The target is a DUF2249 domain-containing protein from Haloglomus.

Target sequence: MSRARRLPEFEHAPTDRPRERLDHVEAGPPTPLKETLERLVELPDETVLVQFNDRAPQHLYPKLDDRGYEFETVTADDVAVTAIWK

Starting binder: QSLAEYYRRKEPILLRILYRVARENGVDPASISEEERDAAMEAADGMSPAEFERWIRGEIREALRR

Structure prediction before any mutation:
Amino acid sequence: MSRARRLPEFEHAPTDRPRERLDHVEAGPPTPLKETLERLVELPDETVLVQFNDRAPQHLYPKLDDRGYEFETVTADDVAVTAIWK
Amino acid sequence: QSLAEYYRRKEPILLRILYRVARENGVDPASISEEERDAAMEAADGMSPAEFERWIRGEIREALRR
């Protein structure tokens, strides 16, 4: 698990649950989309997935919505950080 | 309106561009796999439709040169 990147302050994402980090900043398509969706299937429902990307993962959002996830992206310093939870 | 709904509406626009450019280059749109389509859509994150069209035209032409 990477610990190099600081977590931003999220406006809505839960702060009282376990977090799992997924760092895709240097990954190219289709890895960020594919691994994010696969990892979500594997994680316990209470765990918040925090995905790091080099841009807002716009294509991911409809797929998360279709699967019943809530999500929030905060972008800072050219890194988009997306929290995903149920 | 949520971000999910906004980008759900954007995807058909980008798909039309992908399929049009494919046809212009002799590539049957039916031959494009779901994985290839999803990769192209993910690569389009952060691009306007015009930027995506320029990019995908280059990608298809390069793939055909191989």

Every structure and outcome we discuss is computed, with each mutation's effect inferred from a predicted complex rather than measured.

## Step 1: L3W, E11D and D38V

Once L3W, E11D and D38V are made, the predicted interaction is undermined. The binder's L3, in helix 1, rests against target Y61, while its E11 and D38 only graze the target. The variant cannot be placed reliably. Tryptophan may be too bulky here, but we cannot single it out, and the starting design remains the parent sequence.

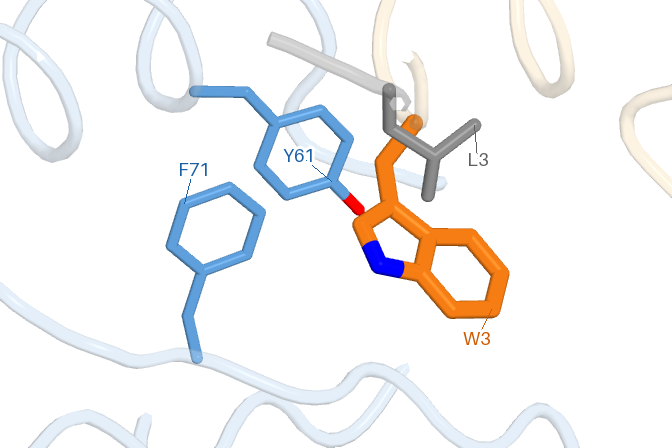
L3W beside target Y61 and F71, with the old side chain gray, the new one orange and target residues blue. These views use one predicted model apiece and draw its polar contacts as dashes; the text counts only contacts that most of the models share.

## Step 2: A4W, Y7N and D45H

Next come A4W, Y7N and D45H, which weaken predicted affinity and are dropped. In the parent sequence, A4 nestles against target Y61, D65 and F71, and Y7 lies along target Q58, Y61 and P62. The binder's loop residue D45 hydrogen bonds to the backbone of target Q58 and H59. The variant's placement is uncertain, plausibly because a small side chain grows, an aromatic ring goes and a carboxylate is lost all at once.

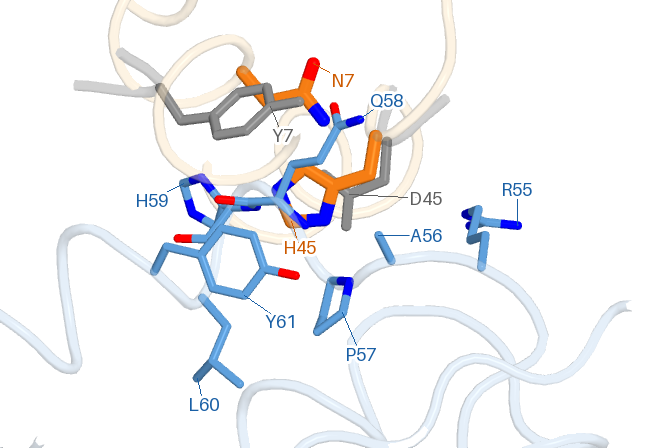
D45H and Y7N laid onto the parent's pose, near target R55 through Y61.

## Step 3: N25L

Introducing N25L is predicted to raise binding, and it joins the parent sequence. Neither side chain at this helix 1 position makes steady contact with the target. Elsewhere, binder E42 and D45 gain contact with target H59, while M41 loses it and D45 gives up a backbone hydrogen bond to target R55. Leucine favors helices more than asparagine does, so the benefit may be indirect.

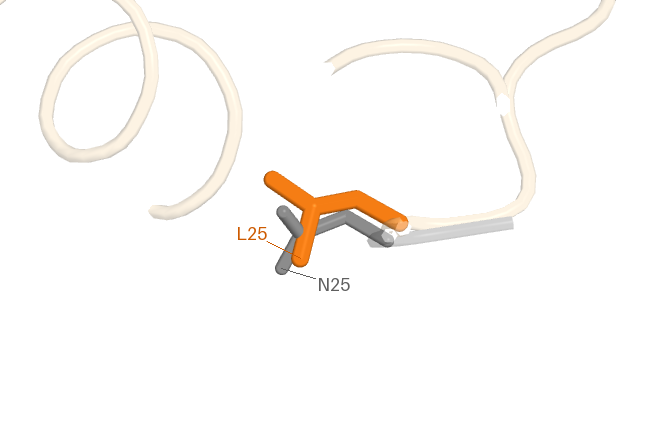
N25L, with no target residue close enough to draw.

## Step 4: A4G and D38S

With A4G and D38S, the modelled complex weakens sharply, so neither is kept. Binder A4 sits against target Y61 and D65, and D38, in helix 2, brushes target L33. No dependable arrangement emerges for the variant. Glycine removes a methyl group and tends to loosen helices, though the serine may contribute too.

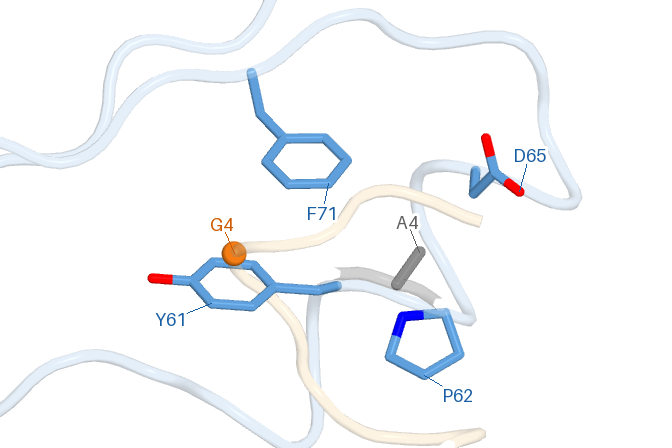
A4G laid onto the parent's pose, beside target Y61, P62, D65 and F71.

## Step 5: L3P

Here L3P raises predicted binding and is carried forward. Proline leans on target Y61 just as leucine did, and binder D45 recovers its backbone hydrogen bond to target R55. Proline is often comfortable in a helix's first turn and stacks well against aromatic rings, which may explain the gain.

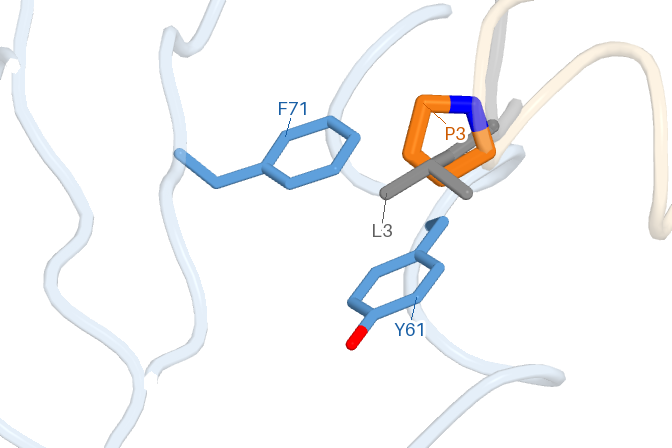
L3P beside target Y61 and F71.

## Step 6: P3H, A4R and Y6R

Once P3H, A4R and Y6R are made, the computed interaction is badly undermined, and the parent sequence stands. Binder P3 and A4 both meet target Y61, while Y6 skims target Q58. The variant has no trustworthy placement. Larger polar side chains may fit poorly against that tyrosine, but the individual effects are unknown.

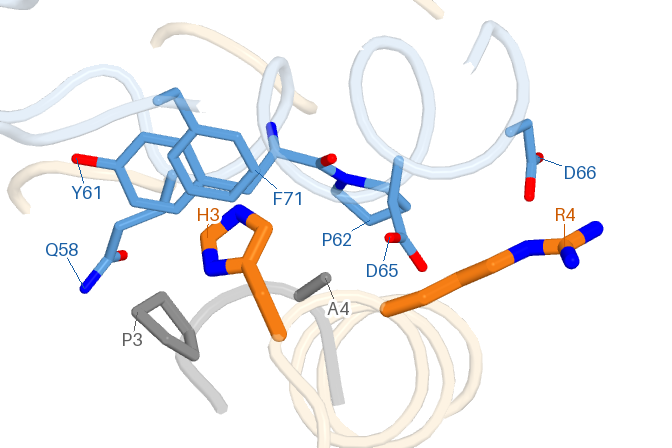
A4R and P3H laid onto the parent's pose, near target Y61, P62, D65 and F71.

## Step 7: K10L and A44G

Now consider K10L and A44G, which improve predicted affinity and both enter the parent sequence. Binder K10, in helix 1, hydrogen bonds to target Q58, whereas leucine makes no lasting contact. Position 44, at the end of helix 2, makes none before or after. So a hydrogen bond disappears and the design still improves, which the contacts do not explain.

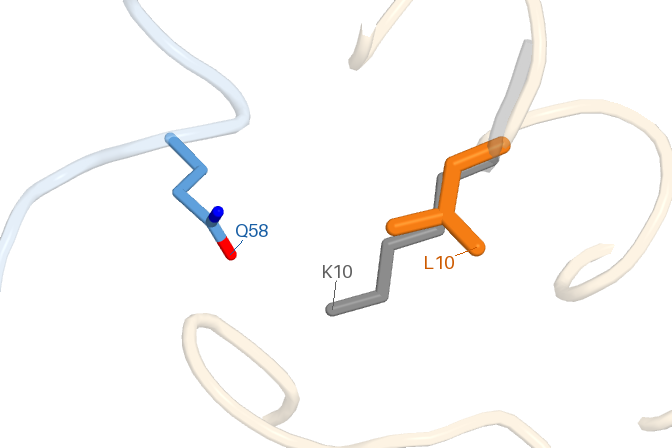
K10L near target Q58.

## Step 8: L10K and G46S

Introducing L10K and G46S is expected to lower binding greatly, and both are discarded. Lysine regains its hydrogen bond to target Q58. In the binder's loop, however, G46 had a backbone hydrogen bond to Q58, and serine merely brushes target R55. Binder A43 and D45 also lose contacts with R55, despite new ones from A39 to target P29 and D45 to Q58. The loop may need glycine's flexibility, although the lysine could also be responsible.

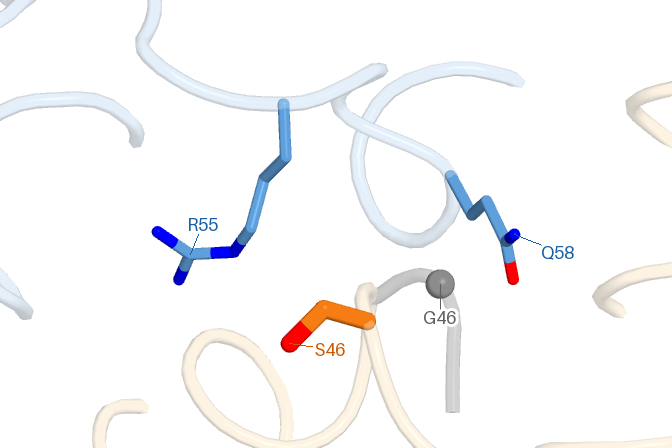
G46S near target R55 and Q58.

## Step 9: Y6V, A39E and M41L

Owing to Y6V, A39E and M41L together, the modelled complex strengthens, and we keep all three. In helix 2, A39 only grazed target P29, but the longer glutamate lies against P29 and P30. Valine gives up Y6's faint contact with target Q58, and L41, like methionine, just reaches target H59.

Meanwhile, binder P3 picks up target F71 and D38 forms a salt bridge with target K63, while R8 loses a hydrogen bond to the backbone of target P62. The glutamate's reach is a plausible contributor, but credit belongs to the group.

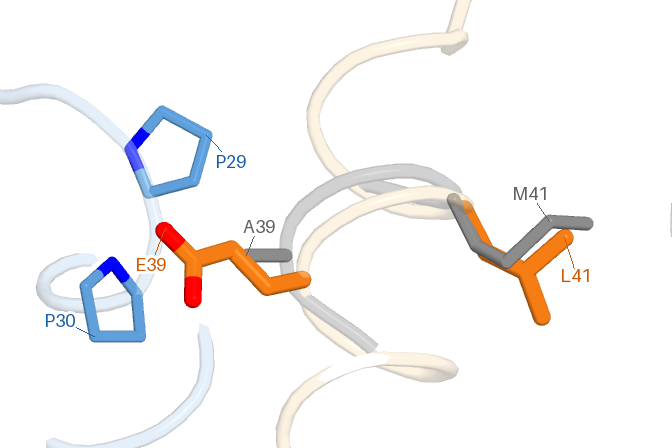
A39E and M41L, with target P29 and P30.

## Step 10: L10K

Here L10K alone lowers predicted binding steeply, so leucine stays. L10 has no steady target contact, yet with lysine the binder can no longer be placed with confidence. Earlier designs accommodated K10, so its cost may depend on the surrounding sequence. Leucine perhaps supports the binder's own fold.

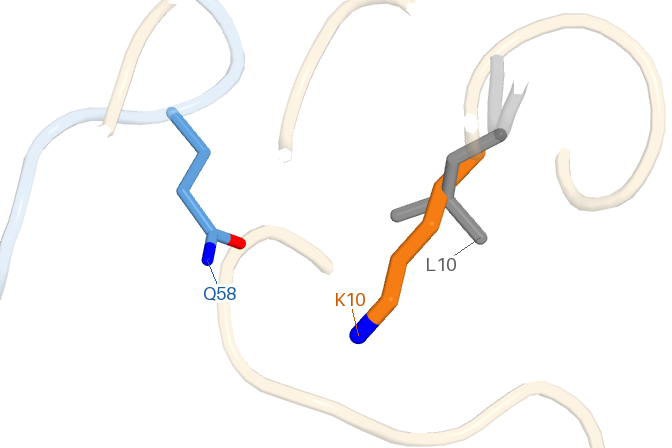
L10K laid onto the parent's pose, near target Q58.

## Step 11: G46P

Once G46P is made, the predicted interaction is severely undermined, and we keep glycine. The backbone hydrogen bond to target Q58 goes, leaving proline only faintly touching Q58 and R55. Binder D45 also loses its packing against target R55 and P57. Proline has no amide hydrogen and restricts the backbone, so, as with serine, the loop may be unable to hold its shape.

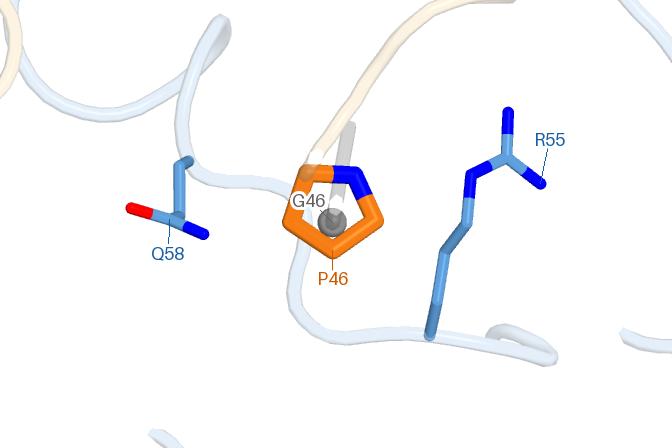
G46P near target R55 and Q58.

## Step 12: L10K, G46S and G58A

Take L10K, G46S and G58A together: predicted affinity is much weaker, and none is retained. The binder's G58 lies in helix 3, without steady target contact. Of these positions, only G46 bonds to the target, at Q58, and the variant's contacts cannot be read reliably. Since L10K alone is very costly, this tells us little about its companions.

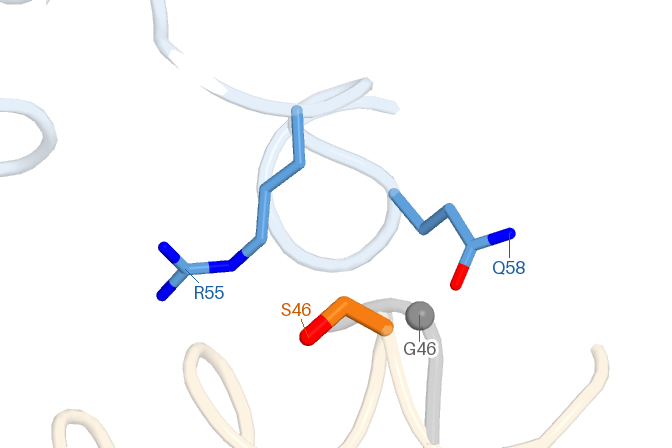
G46S laid onto the parent's pose, near target R55 and Q58.

## Step 13: L10K and G46S

Introducing L10K and G46S into the present parent sequence is predicted to lower binding drastically, and the pair is set aside. The placement is again uncertain, so we cannot tell whether G46's bond to target Q58 survives. Evidently G58A is not needed for the previous step's loss.

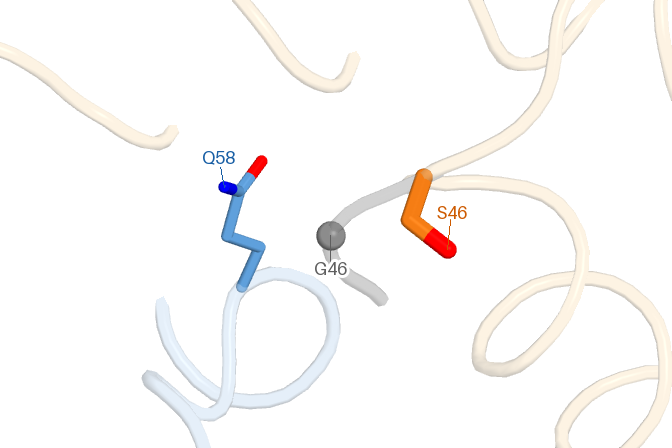
G46S near target Q58.

## Step 14: G58A

With G58A alone, the modelled complex stays about as strong as before, and the parent sequence is unchanged. Neither glycine nor alanine at this binder position engages the target steadily. Alanine usually suits a helix better, but no benefit shows here.

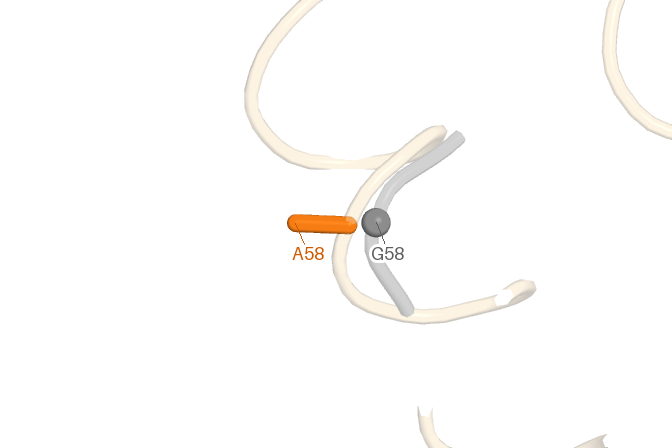
G58A, with no target residue close enough to draw.

## Step 15: A4V, D38R and A43I

Here A4V, D38R and A43I lower predicted binding markedly and are left behind. Binder A4 contacts target Y61 and D65, D38 touches target L33 and pairs with K63, and A43's backbone bonds to target R55. The variant finds no convincing placement. Arginine would put a positive charge beside K63, and the branched side chains could crowd the interface or strain the helices. Any of these might be the cause.

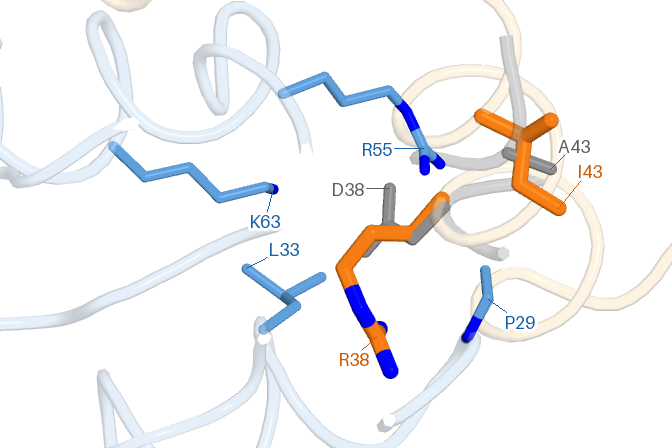
A43I and D38R laid onto the parent's pose, near target P29, L33, R55 and K63.

## Step 16: D45S

Once D45S is made, the computed interaction is heavily undermined, so aspartate stays. Binder D45 lies against target R55, P57, Q58 and H59, with hydrogen bonds that include the backbone of Q58 and H59. Serine retains only the P57 contact and the bond to H59's backbone.

Binder L41 settles against H59, but E42 loses its contacts with H59 and R55, and the D38 salt bridge to target K63 breaks. A short hydroxyl apparently cannot replace a carboxylate that accepts hydrogen bonds from neighboring backbone amides.

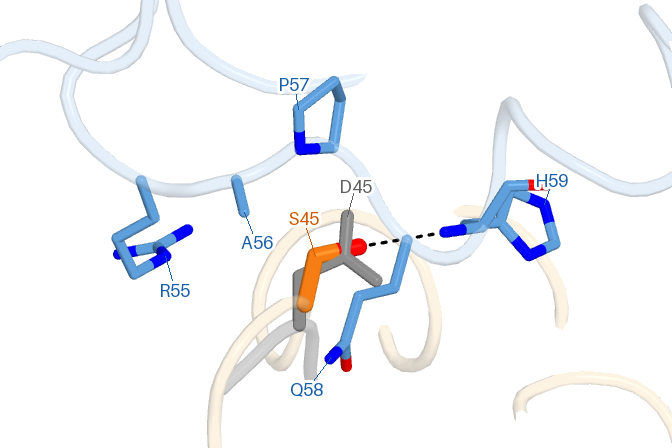
D45S beside target R55, A56, P57, Q58 and H59.

## Step 17: E42Y and A43G

For E42Y and A43G, the prediction is much weaker affinity, and neither is adopted. Binder E42 spans target P29, P32, L33 and H59 and hydrogen bonds to L33's backbone and to R55. Tyrosine still touches P32 and L33 and bonds to target N53, but loses the rest. Binder L41 gains contact with H59, while D45 loses a hydrogen bond to it. G43 keeps its backbone bond to R55, so the lost carboxylate is the likelier cause, though glycine may also loosen the helix.

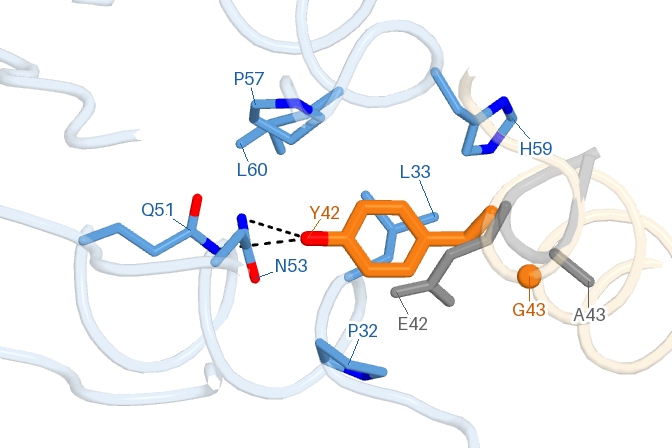
E42Y and A43G, with target residues including P32, L33, N53 and H59.

## What this target wants

The best design comes from step 9 and carries L3P, Y6V, K10L, N25L, A39E, M41L and A44G. Its interface is confidently modelled, and it is predicted to bind far better than the start.

Final binder: QSPAEVYRRLEPILLRILYRVARELGVDPASISEEERDEALEAGDGMSPAEFERWIRGEIREALRR

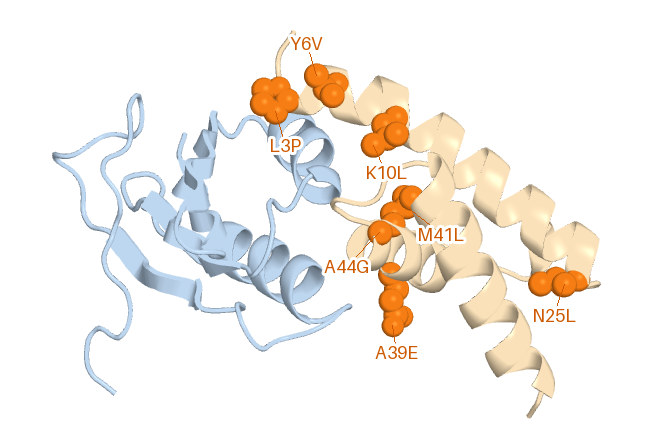
The final complex, with the target pale blue, the binder pale orange and side chains that differ from the start as orange spheres.

The predictions most clearly favor the binder's D45 and G46: a carboxylate and a flexible glycine facing the target loop from R55 into H59. Serine at 45 and proline at 46 are each very costly alone.

In helix 2, they favor acidic side chains, with D38 opposite target K63, E39 over P29 and P30, and E42 bonding to L33's backbone. In helix 1, the favored design sets compact P3 and A4 against target Y61, aromatic Y7 along Q58, H59 and P62, and positive R8 beside D65 and D66. Apart from P3, these preferences rest on contacts or combined mutations.

The predictions also favor leucine at binder positions 10 and 25, although neither steadily touches the target. They argue against restoring K10 and, more tentatively, against resizing A4, adding bulk at position 3 or replacing the acids at 38 and 42.